# Questions at the Interface: A Minibinder Against FliT

The target is the flagellar protein FliT from Halomonas.

Target sequence: MTSLNRGERTVTPIDVLRRYERLCELTRVMRTRAQERAWDELIDLQVHYVESVEKLAKSEKGLSFDIAQAERKVELLEEILENDLEVRQHLVERREVLDRQMQGTRNRQSLEQAYGASGRQRSPIHEL

Starting binder, the first incumbent: MSERERILRELEESAEAQKELLERVRRGEIDMAEAAEEFKETSKRFAKAFFAYFNGSGPRPFQ

Computed backbone of the complex, before any changes:
Amino acid sequence: MTSLNRGERTVTPIDVLRRYERLCELTRVMRTRAQERAWDELIDLQVHYVESVEKLAKSEKGLSFDIAQAERKVELLEEILENDLEVRQHLVERREVLDRQMQGTRNRQSLEQAYGASGRQRSPIHEL
Amino acid sequence: MSERERILRELEESAEAQKELLERVRRGEIDMAEAAEEFKETSKRFAKAFFAYFNGSGPRPFQ
Repeated sequence: MTSLNRGERTVTPIDVLRRYERLCELTRVMRTRAQERAWDELIDLQVHYVESVEKLAKSEKGLSFDIAQAERKVELLEEILENDLEVRQHLVERREVLDRQMQGTRNRQSLEQAYGASGRQRSPIHEL
Repeated sequence: MSERERILRELEESAEAQKELLERVRRGEIDMAEAAEEFKETSKRFAKAFFAYFNGSGPRPFQ
């Protein structure tokens, strides 16, 4: 027991690994939704994904991981990156389907908005 | 270059950046702090391009 972080209840290396595990599970669900062409659900999952990544990056600051924890983190990160890459590739390959879905939504929004949409979109990314 | 082409290029580049990061992680060529930071960056880049595409910022949303 060399890590002081084992005694802390706020954020420990074990807590960070749990967050990596949850993030990995989220990417598995995202991959499945992309394979099923469930784009509306994927968009919602992407919002959670970005928020989780930001939280994870913050929670790691200043923490030390022992060798076994670091190796576990690499394994989890590897799967997260693989699943995320598959989602990105599906989107690139299926943009014509996505255009069709956006087409239906846009017609309603156009009638409703006129020109008031800039800056109000539901962007999952904000300046950090 | 059109707006759509710009967004598509961003999507493709973020996918390639993710692939590069994955390969470096697999080869053990990157420190974990660097990997986490790069992971955060590629995710933000991708999400930005992804939602720009869905929100009709592309060159032809439907008109």

Everything below is computed, not measured: the complexes are modelled, and a model's own reading of each interface supplies the predicted effect on binding.

## Aromatic positions on helix 2

What happens when phenylalanine 39 to lysine is combined with phenylalanine 62 to isoleucine? In the incumbent, the binder's Phe39 sits on helix 2 against the target's Leu23, Tyr49, Val53, Leu77, Ile80 and Leu81. Phe62, in the C-terminal loop, has no lasting contact.

Predicted binding is reduced, and the incumbent stays. The model no longer places either new residue with confidence. A likely reason is that lysine brings a charge into a mostly nonpolar pocket, though the paired test cannot divide the blame.

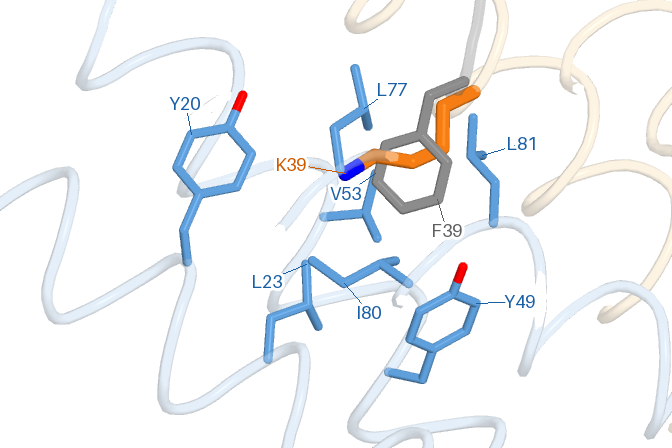
Close-up of phenylalanine 39 to lysine, with the old side chain gray, the new one orange and target residues including Leu23, Tyr49, Val53 and Leu81 blue. Throughout, dashed lines are the polar contacts of just the one model drawn; a bond that most other predictions lack is treated as absent in the text.

Further along helix 2, the binder's Phe50 rests on the target's Ile43, Gln46 and Leu91. Does phenylalanine 50 to tyrosine, which keeps the ring and adds a hydroxyl, matter?

Predicted binding is unchanged, so the incumbent remains. Tyr50 still meets Ile43 and Leu91 but gives up Gln46. The shared aromatic ring probably explains why so little changes.

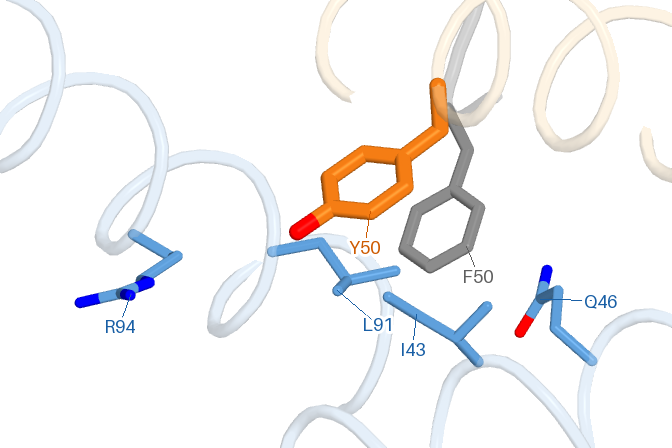
Close-up of phenylalanine 50 to tyrosine, with the target's Ile43, Gln46, Leu91 and Arg94.

## A helix 1 acid, the tail and position 50

The binder's Glu12, on helix 1, only grazes the target's Val92. What does glutamate 12 to aspartate do, shortening the side chain while keeping its negative charge?

It is predicted to be neutral, and the incumbent is kept. Asp12 forms a salt bridge with the target's Arg95, as opposite charges allow, but small contacts made by the binder's Gln18 and Phe46 disappear. Those losses may offset the gain.

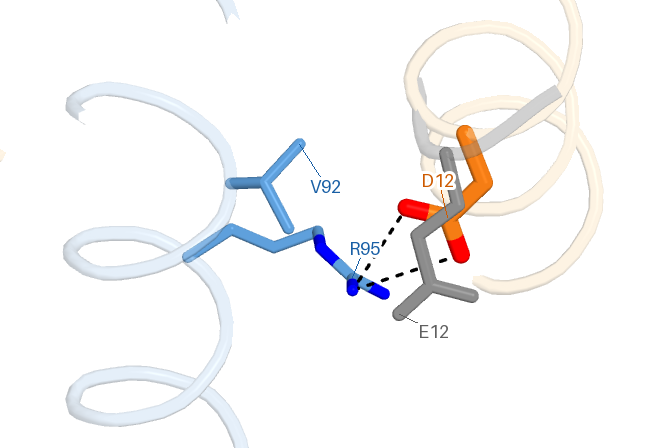
Close-up of glutamate 12 to aspartate, with the target's Val92 and Arg95.

Gln63 is the binder's last residue and holds no steady contact with the target. Does glutamine 63 to asparagine change anything?

Computed binding neither rises nor falls, and the incumbent stands. Asn63 finds no steady partner either, which fits a position that seems to lie outside the working interface.

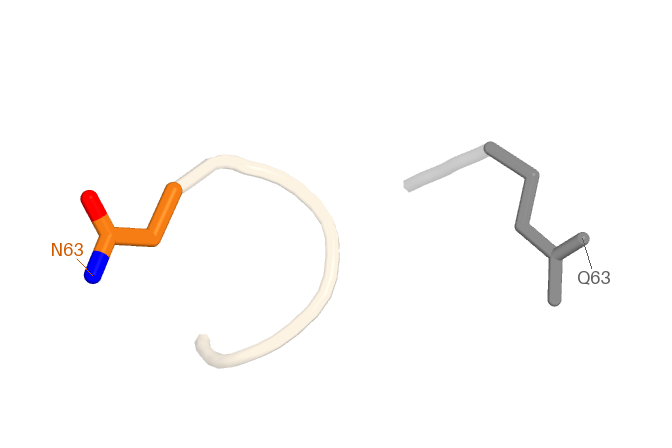
Close-up of glutamine 63 to asparagine, with the old binder laid onto the new pose and no target residue near enough to be drawn.

Position 50 comes up once more, again starting from phenylalanine against Ile43, Gln46 and Leu91. What if the substitution is phenylalanine 50 to leucine, nonpolar but smaller and without a ring?

Computed binding goes up by a large margin, and this candidate becomes the incumbent. Leu50 itself touches Ile43 and Leu91 only lightly. The binder shifts, however, and its Thr42 and Ser43 now hydrogen-bond to the target's Arg88, while Phe46 reaches Val92. The gain may therefore come from the resettled pose more than from leucine's own contacts.

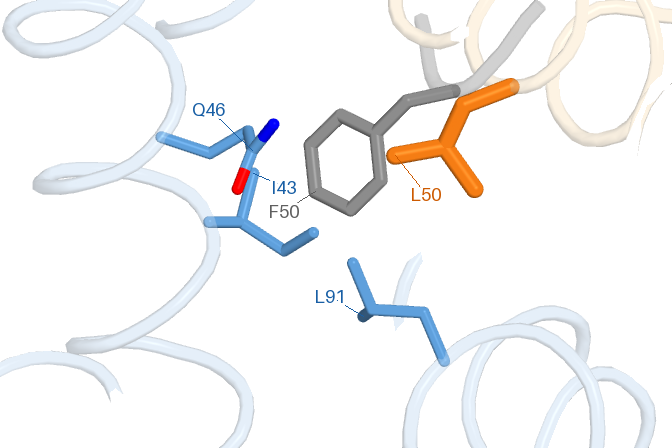
Close-up of phenylalanine 50 to leucine, with the target's Ile43, Gln46 and Leu91.

## Around the target's acidic patch

On helix 1, the binder's Leu22 lies against the target's Glu78, Leu81 and Glu82; on helix 2, Asn55 lightly touches Arg108. How does a candidate fare with leucine 22 to tyrosine and asparagine 55 to glutamine together?

There is a large predicted loss, and the incumbent is retained. Neither new residue is placed confidently, so there are no reliable contacts to read. Tyrosine's extra bulk may not fit where leucine did, but position 55 changes too, and the fault cannot be assigned.

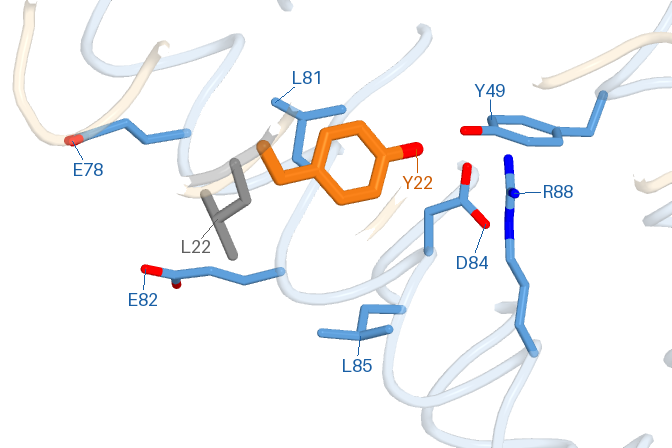
Close-up of leucine 22 to tyrosine, laid onto the earlier design's pose, with target residues including Glu78, Leu81 and Glu82.

The binder's Arg26, near the end of helix 1, lies along the target's Glu78 and Glu82 and forms a salt bridge with Glu82. Is arginine 26 to lysine, which keeps the positive charge, an even trade?

No: predicted binding is reduced, and the incumbent holds its place. Lys26 keeps the salt bridge with Glu82 but loses Glu78. Positive charge alone seems insufficient here; arginine's larger charged group appears better able to serve both acids.

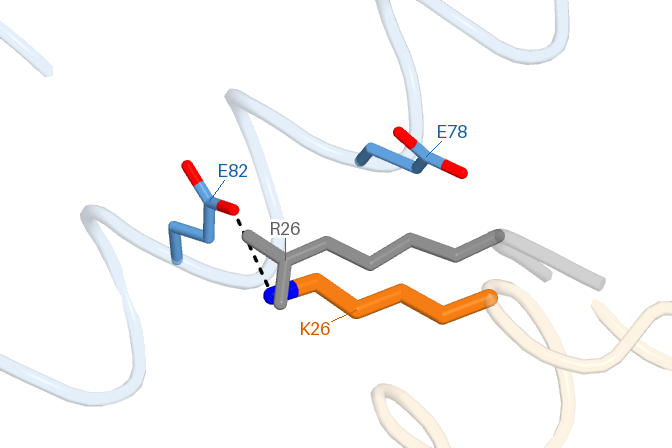
Close-up of arginine 26 to lysine, with the target's Glu78 and Glu82.

The next candidate pairs serine 14 to tyrosine with glutamate 37 to tryptophan. The backbone of the binder's Ser14 hydrogen-bonds to the target's Arg88, and Glu37, on helix 2, forms a salt bridge with Lys61. Can larger aromatic side chains take over?

The pair is predicted to be strongly deleterious, so the incumbent is unchanged. Neither aromatic residue gets a trustworthy position. Tryptophan cannot replace glutamate's charge opposite Lys61, which may contribute, but the two substitutions are not separated.

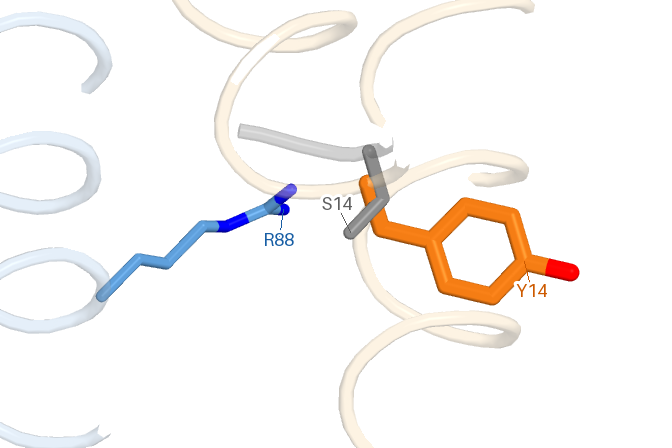
Close-up of serine 14 to tyrosine, with the target's Arg88.

At the start of helix 2, the binder's Met32 covers the target's Lys73, Val74 and Leu77. Does methionine 32 to isoleucine, another nonpolar residue, do the same job?

Computed binding goes down, and the incumbent stays. Ile32 keeps Lys73 and Val74 but drops Leu77. Isoleucine is shorter and branched, so it probably covers less of this patch than methionine does.

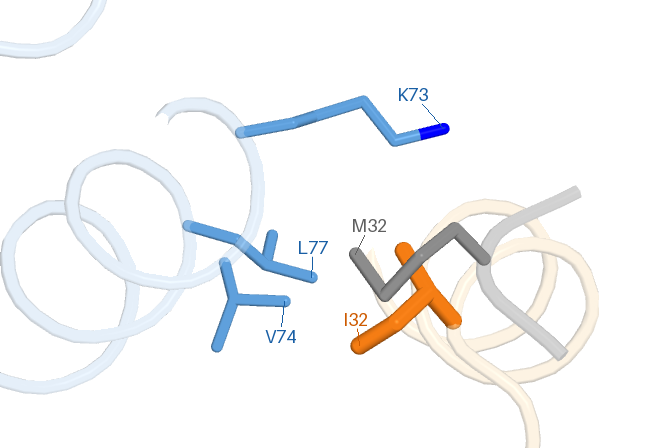
Close-up of methionine 32 to isoleucine, with the target's Lys73, Val74 and Leu77.

## Along helix 2

In the incumbent, the binder's Tyr53 touches the target's Arg95 and Asp99. What does tyrosine 53 to phenylalanine cost, when it removes only the hydroxyl?

Nothing noticeable: predicted binding is unchanged, and the incumbent continues. Phe53 turns to Leu98 instead. One plausible reading is that a nonpolar contact makes up for the polar surroundings left behind.

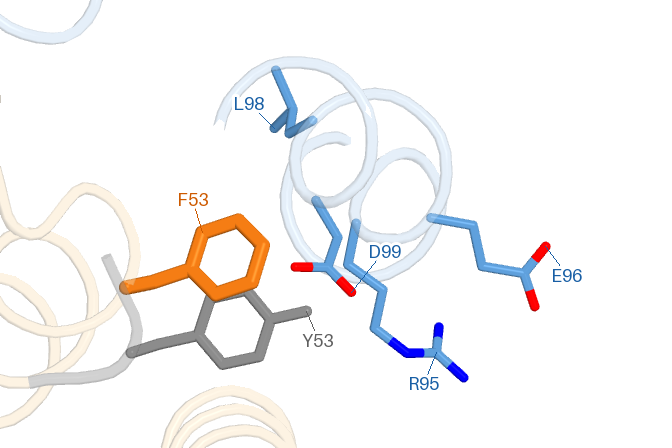
Close-up of tyrosine 53 to phenylalanine, with the target's Arg95, Glu96, Leu98 and Asp99.

Midway along helix 2, the binder's Lys40 lies over the target's Val53, Glu54 and Ala57. What follows from lysine 40 to tyrosine, a trade of charge for an aromatic ring?

The substitution is predicted to be highly beneficial, and the candidate becomes the new incumbent. Tyr40 covers Val50, Val53 and Glu54, and the binder's Met32 also gains the target's Tyr20. The ring probably suits the two valines better than a charged lysine does.

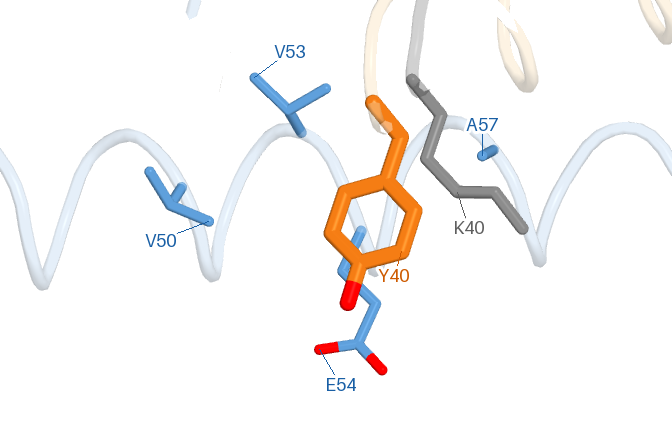
Close-up of lysine 40 to tyrosine, with the target's Val50, Val53, Glu54 and Ala57.

The binder's Ala33 just brushes the target's Glu60. Would alanine 33 to glutamate, longer and negatively charged, be an asset?

Predicted binding is reduced, and the incumbent remains. Glu33 comes only lightly near Lys61 and Gly62. Elsewhere, the binder's Met32 loses Tyr20 and Ala36 loses Ala57. Placing a negative charge close to acidic Glu60 may be unfavorable, though the contacts do not settle the cause.

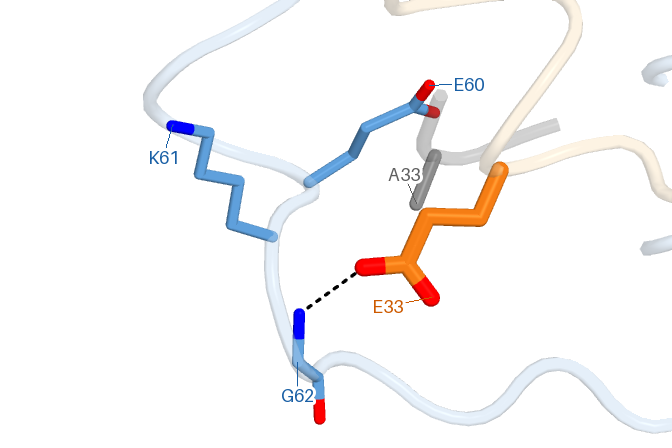
Close-up of alanine 33 to glutamate, with the target's Glu60, Lys61 and Gly62.

The binder's Ala47 makes slight contact with the target's Gln46 and Val50. Does filling in with alanine 47 to valine help?

It is predicted to be neutral, and the incumbent is kept. Val47 does press more fully on both residues, so a firmer local contact does not by itself yield a predicted gain.

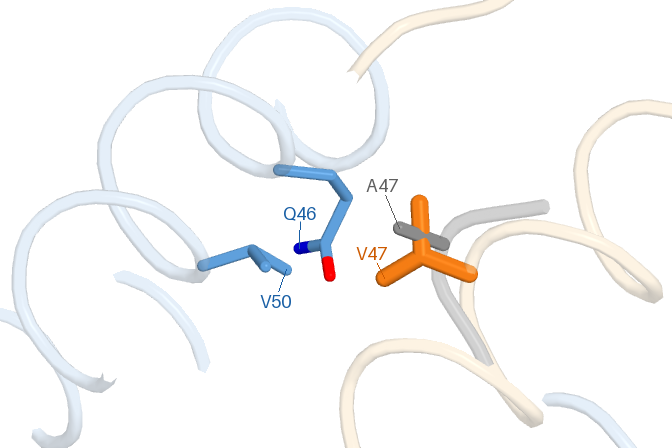
Close-up of alanine 47 to valine, with the target's Gln46 and Val50.

## Helix 1 from its start to position 26

Arg4, near the binder's N-terminus, has no settled contact with the target. What does arginine 4 to methionine do?

Computed binding stays level, and so does the incumbent. Met4 finds the target's Met102, a nonpolar match, but this contact at the edge appears to add little.

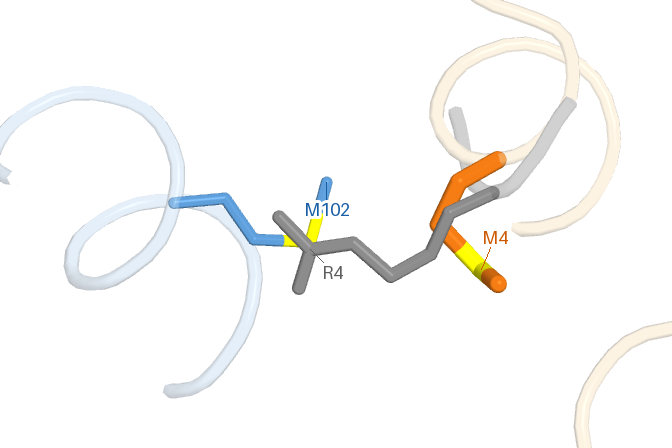
Close-up of arginine 4 to methionine, with the target's Met102.

Arg26 still spans the target's Glu78 and Glu82, with its salt bridge to Glu82. What if the side chain is cut back by arginine 26 to alanine?

A large predicted loss follows, and the incumbent stays. Ala26 has no steady contact, the binder shifts, and contacts from Met32 and Ala36 vanish. Losing the positive charge opposite two acids is the likely cause.

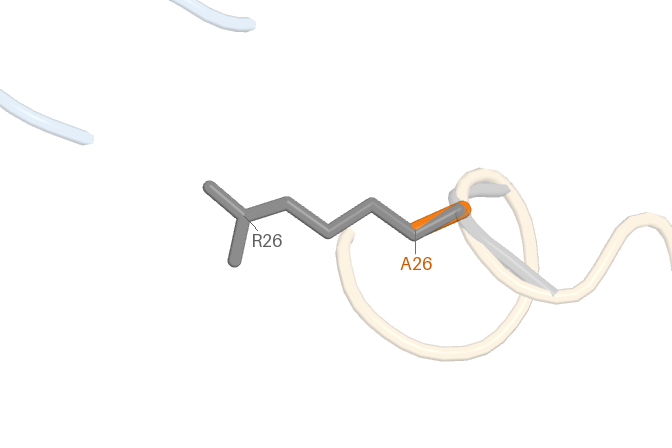
Close-up of arginine 26 to alanine, with the old binder laid onto the new pose and no target residue near enough to be drawn.

Now arginine 26 to lysine returns, joined by serine 14 to alanine. The binder's Ser14 currently hydrogen-bonds to the target's Arg88 through both its backbone and its side chain. Does the pair hold up?

Predicted binding is greatly reduced, leaving the incumbent in place. Ala14 keeps the backbone bond but has no hydroxyl for the other, and Lys26 again keeps Glu82 while losing Glu78. The lysine substitution already lowers predicted binding alone in an earlier incumbent; alanine 14 is never isolated, so its share is unknown.

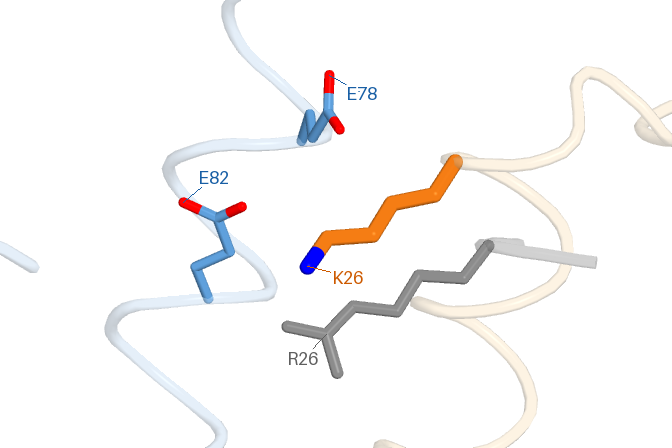
Close-up of arginine 26 to lysine, with the target's Glu78 and Glu82.

In this incumbent, the binder's Glu12 touches the target's Val92 and forms a salt bridge with Arg95, while Leu21 rests on Leu81. What becomes of a candidate with glutamate 12 to glutamine and leucine 21 to tryptophan?

The pair is predicted to be severely deleterious, and the incumbent survives. Neither replacement is placed with confidence. Glutamine lacks the charge for a salt bridge and tryptophan is much bulkier than leucine; either could matter, and the test cannot say which.

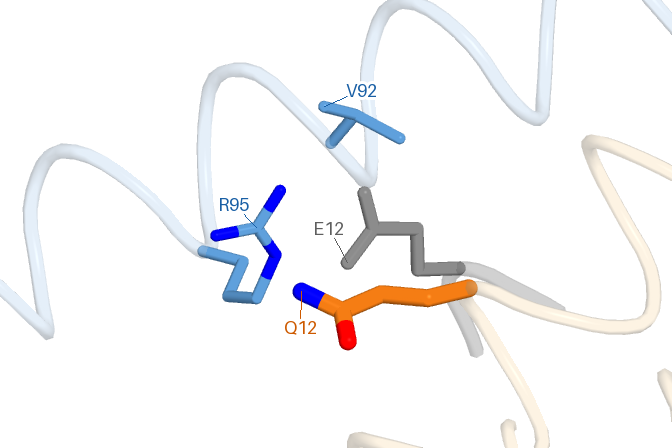
Close-up of glutamate 12 to glutamine, with the target's Val92 and Arg95.

Arg4, still without a steady partner, is tried with the opposite charge. Is arginine 4 to glutamate as harmless as an idle position might suggest?

It is not: computed binding goes down, and the incumbent stays. Glu4 lies close to the target's Asp99, the binder shifts, and Met32 loses Tyr20. Repulsion between the two negative charges is a reasonable explanation.

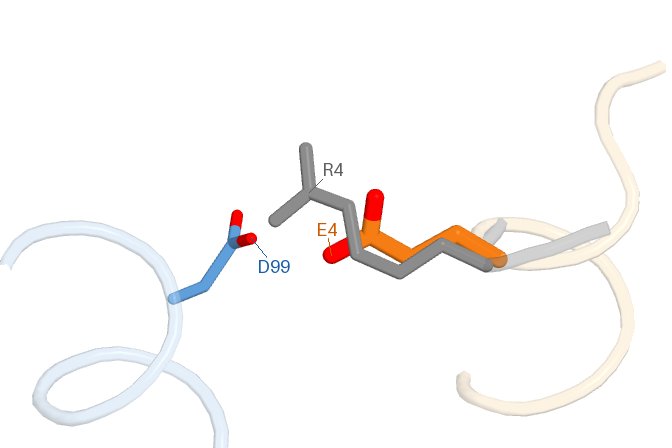
Close-up of arginine 4 to glutamate, with the old binder laid onto the new pose and the target's Asp99.

## Between the two helices

One candidate enlarges two nonpolar residues: leucine 11 to phenylalanine on helix 1, and alanine 36 to leucine on helix 2. The binder's Leu11 merely skims the target's Val92, and Ala36 sits on Ala57. What does the added bulk do?

Predicted binding is improved, and this candidate becomes the incumbent. Phe11 now meets Leu91, while Leu36 reaches Tyr20, Leu56, Ala57 and Glu60. Greater nonpolar coverage probably helps, but the two substitutions share the credit.

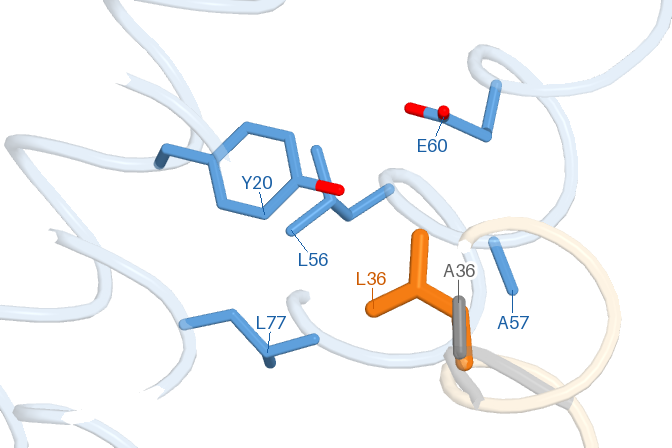
Close-up of alanine 36 to leucine, with the target's Tyr20, Leu56, Ala57, Glu60 and Leu77.

That last candidate is the overall best, with predicted binding far above the starting design's. It carries phenylalanine 11, leucine 36, tyrosine 40 and leucine 50.

Final binder: MSERERILREFEESAEAQKELLERVRRGEIDMAEALEEFYETSKRFAKALFAYFNGSGPRPFQ

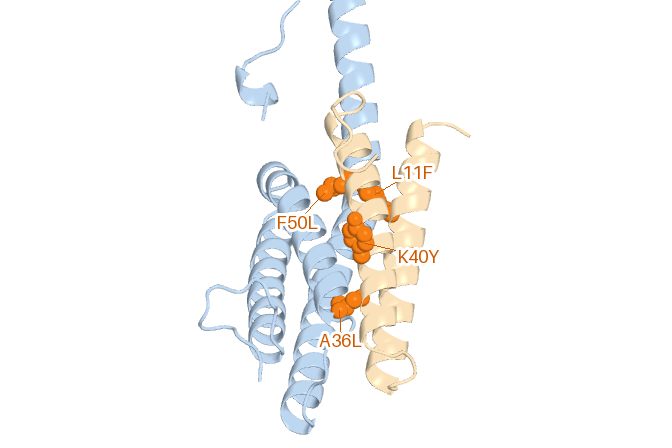
The whole final complex, with the target pale blue, the binder pale orange and the side chains that differ from the start shown as orange spheres.

## What this target wants from a binder

The predictions favor a nonpolar face on helix 2: leucine at 50 over phenylalanine or tyrosine, tyrosine at 40 over lysine, and methionine at 32 over isoleucine. Larger nonpolar residues at 11 and 36 look favorable as a pair. Keeping phenylalanine 39, leucine 21 and leucine 22 is also favored, though their replacements are tested only in company.

Arginine 26 is the clearest charged requirement, facing Glu78 and Glu82: lysine is predicted to be weaker and alanine much weaker. An acid at 12 suits Arg95, with glutamate and aspartate about equal. Serine 14 and glutamate 37 seem worth keeping, with less certainty.

Positions 47, 53 and 63 tolerate the mild changes tried. Position 4 accepts methionine but not glutamate. What the predictions advise against is negative charge near Asp99 or Glu60, and, more tentatively, charge in the pocket around Phe39 or oversized aromatics at 14, 21 and 22.